# Designing a nanobody against topoisomerase 6 subunit A

The target is type 2 DNA topoisomerase 6 subunit A from Methanomicrobia.

Target sequence: MNEELGIPVAVFTDGDPWSYRIYASVAYGAIKSAHLSEFMATPAAKFLGLQPSDIVEYELSTDKLTEQDIGALRSELSDPRFESEYWKEQIQLQLDIGKKAEQQAFAGKGLDFVTEVYLPNRLKEMGMI

Starting nanobody (numbered sequentially along the chain): QVQLQESGGGLVQAGGSLRLSCAASGSIDDARNVGWYRQAPGKQREFVAISLRIHGEYAGSVKGRFTISRDNAKNTVYLQMNSLEPEDTAVYYCNVRGEGRGYWGQGTQVTVSA

Modelled complex:
């Protein structure tokens, strides 16, 4: 029995490959159980951010990807939990720009940026408002 | 269904300039990403430039020499290439992505002679 009340769980993380794997574990479970997750048509959580595209669109402060980060992102391109066109686009964009960002990068935009600009825009993109 | 057609490629001497155009057959207003990629013989396709709604980013090897722009009213993406070097020789591809969909052009050849 699905116990959810129709209110989606949303995940907001750093913009790096480790953080995307945390999201995938919440939404679909561990990679070794990805076959079982295929029977669940709807992920248990939605991804709010931090998106690789946010780095570019909002000119966020960044660090360079390490070789380990690049390897992790390339592995994610083959991971069934990231097979959607959305995830392929975002992961490839991050590889292309060579940059990552922490959620703290939004602090440089001012106290109200997340609540007044980022979240409203992101929720509209996701069709949640 | 959107089709993309690149133009403006050709042969140019090192130090020269070219402007590539990518005409879309339909509206690109909803596209989040427009970009340019290139592929030299025997190499993998590599990132050159991307433009989102307001801001964009460039590969390090072309930053300061290349400028991406788009004109949504004309459904066209541009790449201005200045100070061309022989290492810029490649087939250049336009890419438009958004809403879980992506489209590629057929490519235009750029050849930079020493």
């Amino acid at each position: 029995m699905n116990e959810e009340l129709g209110i989606p769980v949303a995940v907001f993380t750093d913009g790096d490959p480790w953080s995307y794997r945390i999201y995938a574990s919440v939404a679909y479970g561990a990679i070794k159980s990805a076959h079982l997750s295929e029977f669940m048509a709807t992920p248990a959580a939605k991804f709010l951010g931090l998106q690789p595209s946010d780095i570019v669109e909002y000119e966020l402060s960044t660090d360079k990807l390490t070789e380990q980060d690049i390897g992790a992102l390339r592995s994610e391109l083959s991971d069934p939990r990231f097979e959607s066109e959305y995830w392929k686009e975002q992961i490839q964009l991050q590889l292309d720009i060579g940059k990552k960002a922490e959620q703290q990068a939004f602090a440089g935009k001012g106290l109200d940026f997340v609540t007044e600009v980022y979240l409203p825009n992101r929720l509209k993109e996701m069709g949640m408002i | 269904q959107v089709q993309l057609q690149e133009s403006g490629g050709g042969l140019v001497q090192a130090g020269g300039s070219l402007r590539l155009s990518c005409a879309a057959s339909g509206s690109i207003d909803d596209a989040r990403n427009v970009g340019w990629y290139r592929q030299a013989p025997g190499k993998q396709r590599e990132f050159v430039a991307i433009s989102l709604r307001i801001h964009g980013e460039y590969a390090g090897s072309v930053k300061g020499r290349f400028t991406i722009s788009r004109d949504n009213a004309k459904n066209t993406v541009y790449l201005q290439m200045n100070s061309l070097e022989p290492e810029d020789t490649a087939v250049y591809y336009c890419n438009v992505r958004g809403e879980g969909r992506g489209y590629w052009g057929q490519g235009t050849q750029v050849t930079v002679s020493a």

All structures and binding outcomes here are predictions from modelled complexes, not measurements.

## Round 1

Is H55N likely to hurt the interaction with the target?

Result: No, it is predicted to help, and the variant becomes the parent. In CDR2, His55 hydrogen-bonds to target Glu59 and to the backbone of target Glu57. Asn55 loses the Glu59 bond but still rests against both residues, and its own backbone now also bonds to target Glu57. The smaller amide may let the loop sit more snugly.

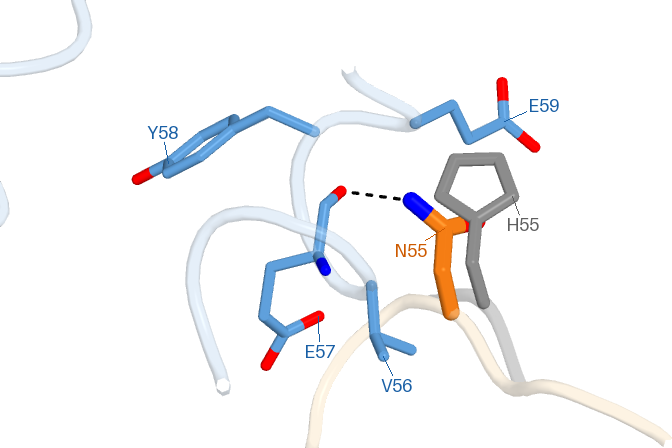
H55N near target Glu57 and Glu59, with the old side chain gray, the new one orange and target residues blue. These views use one predicted model apiece and draw its polar contacts as dashes; the text counts only contacts that most of the models share.

## Round 2

What verdict does G56P earn?

Result: Unfavourable; predicted binding falls sharply. Gly56 in CDR2 only grazes target Val56, and the proline variant cannot be placed reliably. Proline restricts the backbone, which may not suit the loop as it sits in this parent.

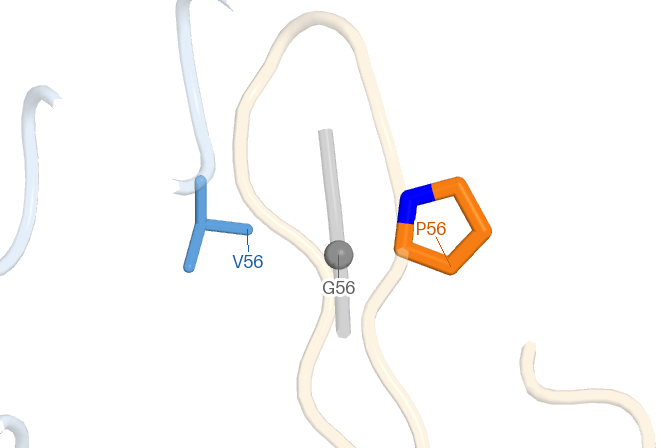
G56P beside target Val56.

## Round 3

How does N55T affect binding?

Result: Modelled binding suffers badly, and no convincing complex forms. Threonine is also polar, but it is shorter and branches beside the backbone, so it probably cannot reproduce the hydrogen bonding of Asn55 to target Glu57.

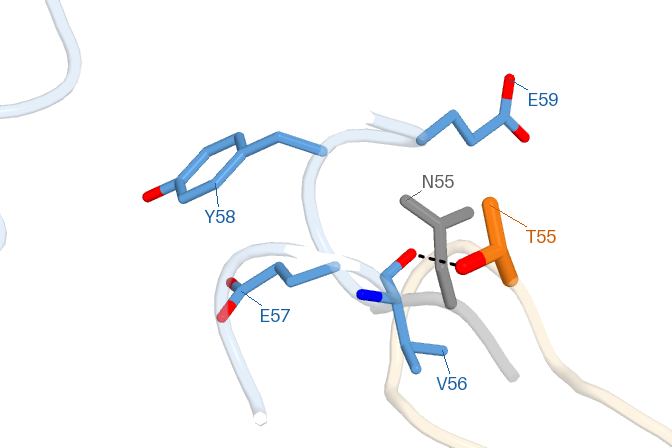
N55T near target Glu57 and Glu59.

## Round 4

Is the interaction likely to be reinforced by N33A + R53D + G98R?

Result: No, it is predicted to be severely undermined, leaving the binding mode uncertain. In the parent, Asn33 in CDR1 brushes target Glu89, the backbone of Arg53 in CDR2 bonds to target Glu57, and Gly98 in CDR3 makes no lasting contact. Aspartate could be repelled by this acidic surface, but no substitution can be blamed individually.

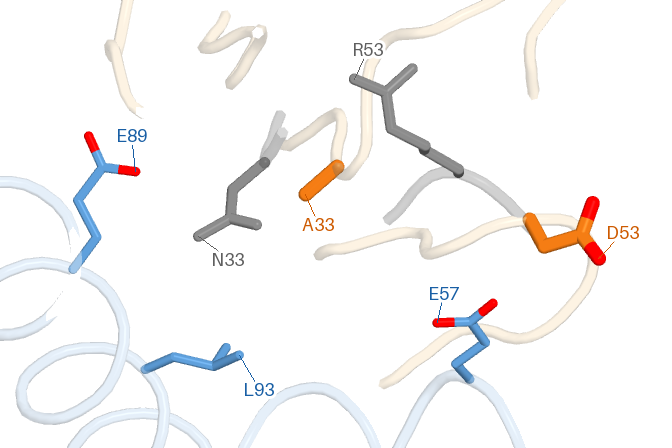
R53D + N33A with target Glu57, Glu89 and Leu93.

## Round 5

Would ordering I50V + L52Q + G100L give a better binder?

Result: No, a much worse one is expected, with no dependable placement. In CDR2, Ile50 lies against target Leu93, and Leu52 against target Ser53, Val56 and Glu57. Gly100 in CDR3 skims target Glu85 and Glu89. Shortening one hydrophobic side chain and making another polar may weaken the packing, though the effects cannot be separated.

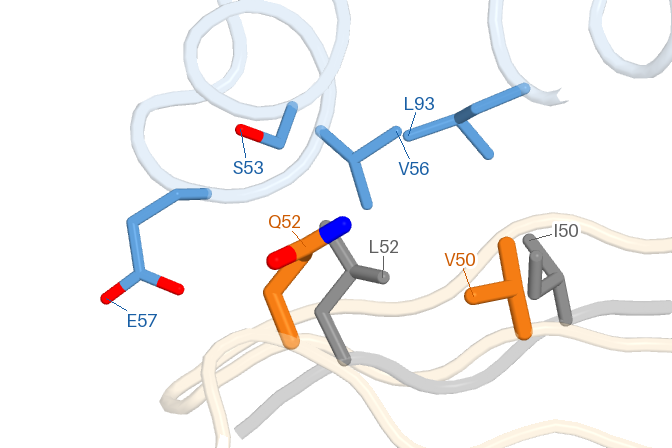
L52Q + I50V with target Ser53, Val56, Glu57 and Leu93.

## Round 6

Is L52R likely to hurt the interaction?

Result: Yes, the prediction is far worse, and the model finds no trustworthy fit. Although target Glu57 is nearby, arginine is probably too long and polar for the spot Leu52 occupies beside target Val56.

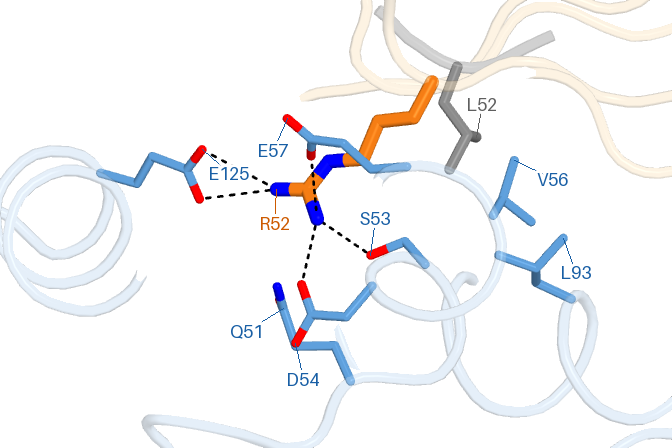
L52R with target Ser53, Val56, Glu57 and their neighbours.

## Round 7

What is the verdict on I54N + N55R + G100K?

Result: Unfavourable; computed binding drops steeply, and the complex is poorly defined. The parent's Ile54 and Asn55 both touch and hydrogen-bond to target Glu57, while Gly100 hardly reaches the target. Disturbing that CDR2 pair may outweigh any attraction from the added positive charge, but this round cannot tell.

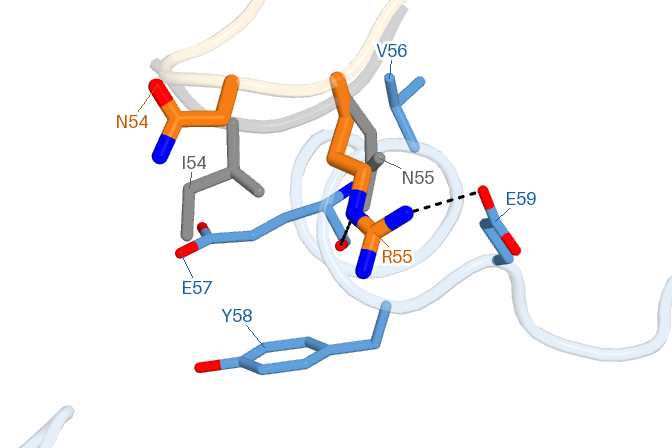
N55R + I54N along target Val56 to Glu59.

## Round 8

What effect does L52F have on binding?

Result: Predicted binding suffers greatly, with no credible arrangement of the two proteins. Phenylalanine is hydrophobic like leucine, so its rigid ring is probably just too bulky against target Ser53, Val56 and Glu57.

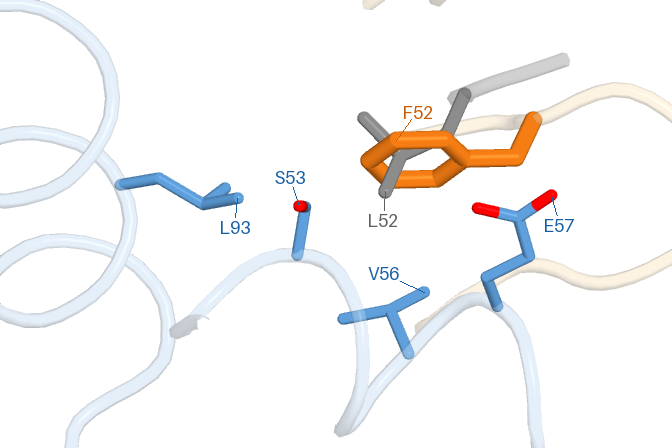
L52F facing target Ser53, Val56, Glu57 and Leu93.

## Round 9

Is L52V likely to reinforce the interaction?

Result: Yes, it is predicted to be greatly reinforced, and this becomes the parent. Val52 touches the same target residues as leucine did. Binder Arg53 trades its backbone hydrogen bond to target Glu57 for close packing, while binder Ile54 loses both its bond and its packing there. The contacts alone do not explain so large a gain, but a more compact side chain may let CDR2 settle better.

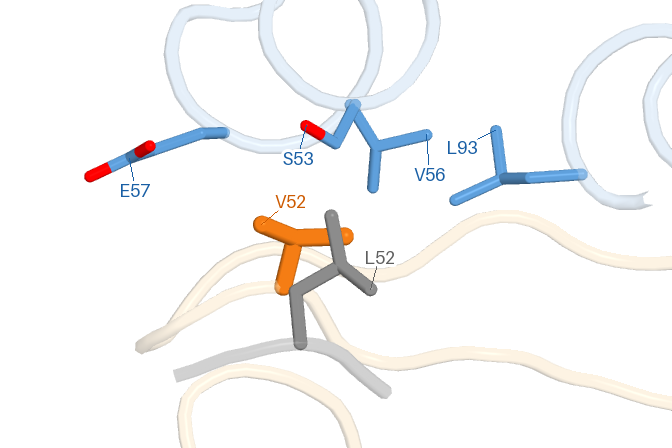
L52V facing target Ser53, Val56, Glu57 and Leu93.

## Round 10

Would E57W in the nanobody make a better binder?

Result: No, a worse one is predicted. The binder's Glu57, in CDR2, rests on target Val56 and Ile97 and forms a salt bridge with target Lys99. Tryptophan touches all of them but cannot pair with the charge. Binder Lys63 no longer sits close to the like-charged target Lys99, yet that relief apparently does not repay the lost bridge.

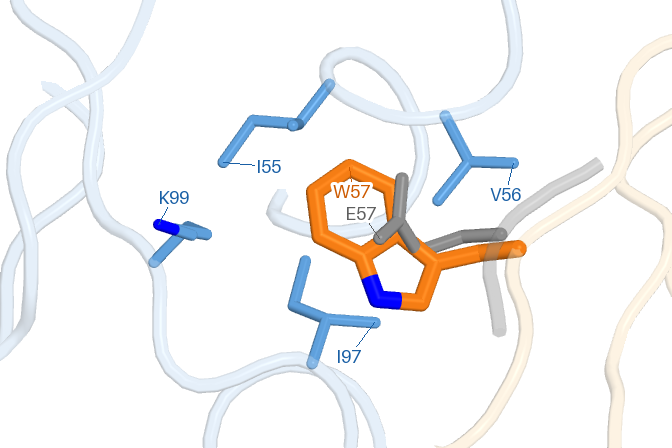
Binder E57W with target Val56, Ile97 and Lys99.

## Round 11

Is R32Y + R53W + G100L likely to hurt the interaction?

Result: Yes, it is expected to hurt a great deal, and the variant docks unreliably. In this parent, Arg32 in CDR1 and Arg53 in CDR2 both form salt bridges with target Glu57 and Glu125, while Gly100 grazes target Glu85. Losing both positive charges is a plausible cause, though none of these substitutions is tested alone.

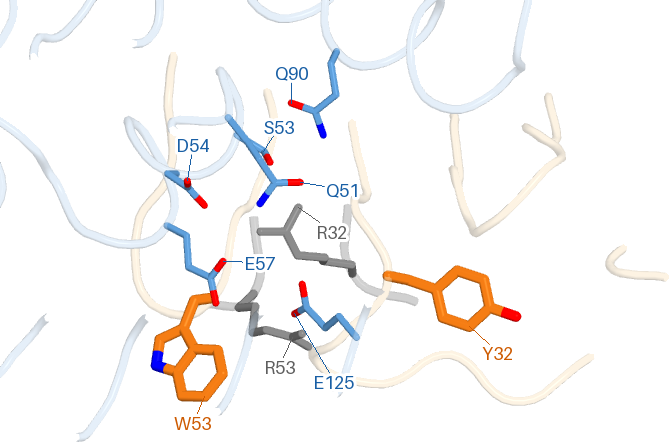
R53W + R32Y, laid onto the parent's pose, near target Glu57 and Glu125.

## Round 12

What verdict does V52A receive?

Result: Unfavourable; modelled binding goes down markedly. Ala52 still meets target Val56 and Glu57 but no longer reaches target Ser53, and binder Arg53 stops packing against target Glu57. A lone methyl group seems too small to fill the site and support the loop.

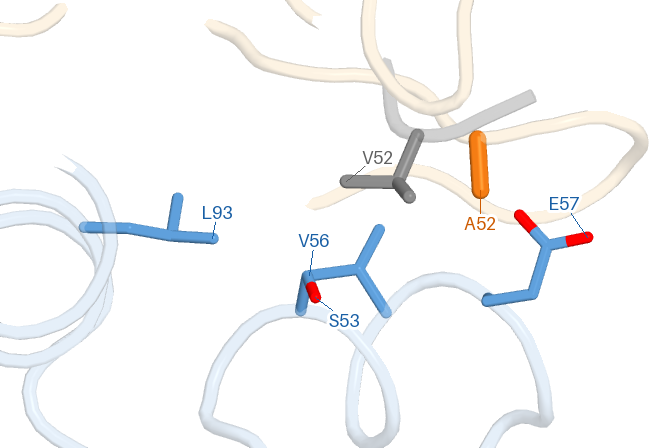
V52A with target Ser53, Val56, Glu57 and Leu93.

## Round 13

How does R32K + N33F + G56P affect binding?

Result: Predicted binding improves, and all three substitutions pass into the parent. Lys32 keeps the salt bridges to target Glu57 and Glu125. Asn33 only brushed target Leu93, whereas Phe33 lies against target Ser53. Pro56, like glycine, just grazes target Val56.

The ring's new contact may help, but the credit belongs to the set. G56P alone fared very badly in round 2, so its effect seems to depend on its surroundings, which now also include Val52.

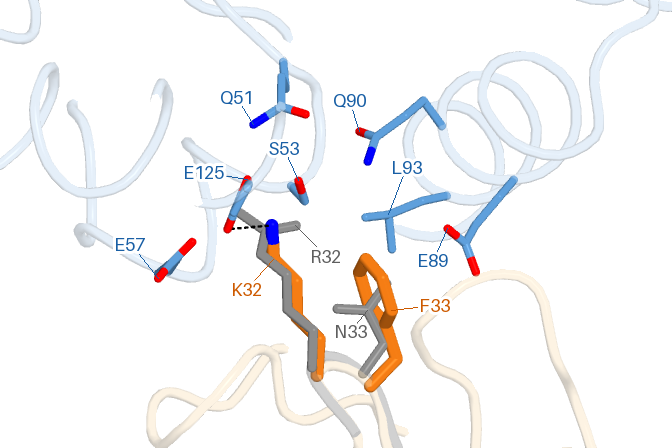
R32K + N33F with target Ser53, Glu57, Leu93 and Glu125.

## Round 14

Is V52A likely to reinforce the interaction in this new parent?

Result: No, it is again predicted to undermine it severely. Alanine keeps valine's contacts with target Val56 and Glu57, but the nanobody shifts. Binder Ile50 moves from target Leu93 to Val56, and binder Arg53 loses its packing and salt bridge with target Glu57. Valine's bulk appears to keep its neighbours in place.

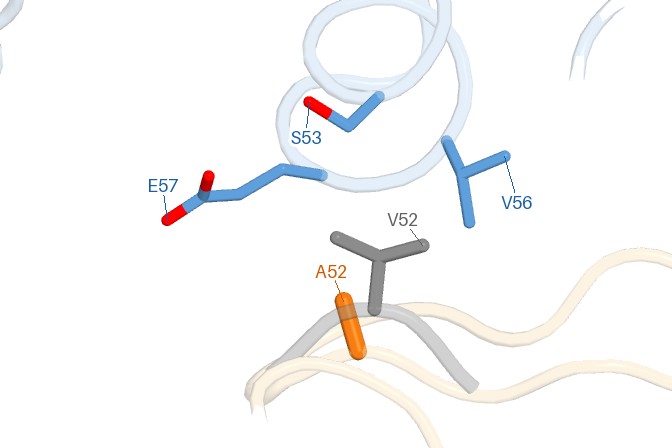
V52A with target Ser53, Val56 and Glu57.

## Round 15

Would ordering R97H give a better binder?

Result: No, a roughly equivalent one is expected, so the parent keeps Arg97. This CDR3 arginine lies against target Glu89 and forms a salt bridge with it. Histidine keeps the packing and offers a hydrogen bond instead, which seems to serve about as well.

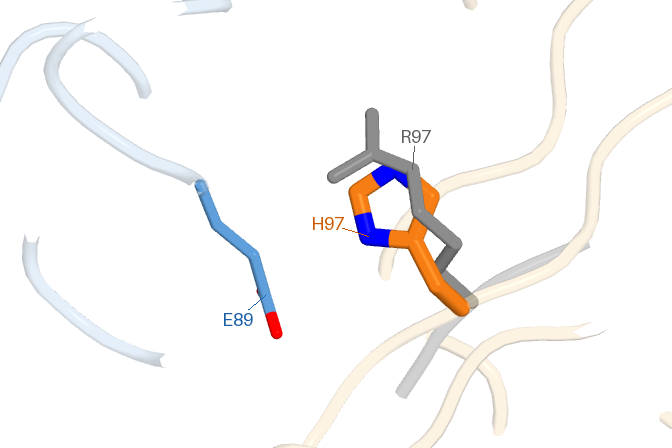
R97H beside target Glu89.

## What the target wants from a binder

The best design is the round 13 variant, carrying R32K + N33F + L52V + H55N + G56P. Its interface is modelled with confidence, and it is predicted to bind far better than the starting nanobody.

Final sequence: QVQLQESGGGLVQAGGSLRLSCAASGSIDDAKFVGWYRQAPGKQREFVAISVRINPEYAGSVKGRFTISRDNAKNTVYLQMNSLEPEDTAVYYCNVRGEGRGYWGQGTQVTVSA

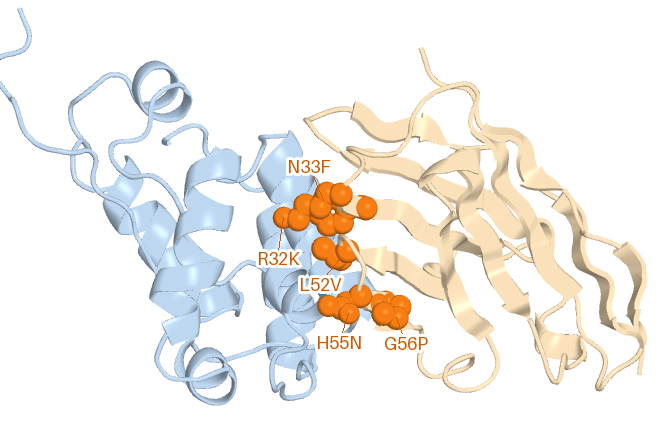
The final complex, with the target pale blue, the binder pale orange and side chains that differ from the start as orange spheres.

The predictions favour an interface centred on CDR2. Binder position 52 needs a compact hydrophobic side chain against target Val56 and Glu57: valine beats leucine, while alanine, phenylalanine and arginine do far worse. At binder position 55, asparagine bonding to the backbone of target Glu57 is preferred to histidine and especially to threonine.

Around this core, the models favour complementary charges. Binder Lys32 and Arg53 pair with target Glu57 and Glu125, although their importance is inferred only from combined substitutions. Binder Glu57 pairs with target Lys99, and binder position 97 accepts arginine or histidine against target Glu89. Binder Phe33, Phe47 and Ile50 add packing against target Ser53, Asp96 and Leu93, respectively.

The predictions argue against overfilling or hollowing out position 52, replacing the salt-bridging residues with aromatics, and assuming that Pro56 will be tolerated outside the combination in which it succeeds.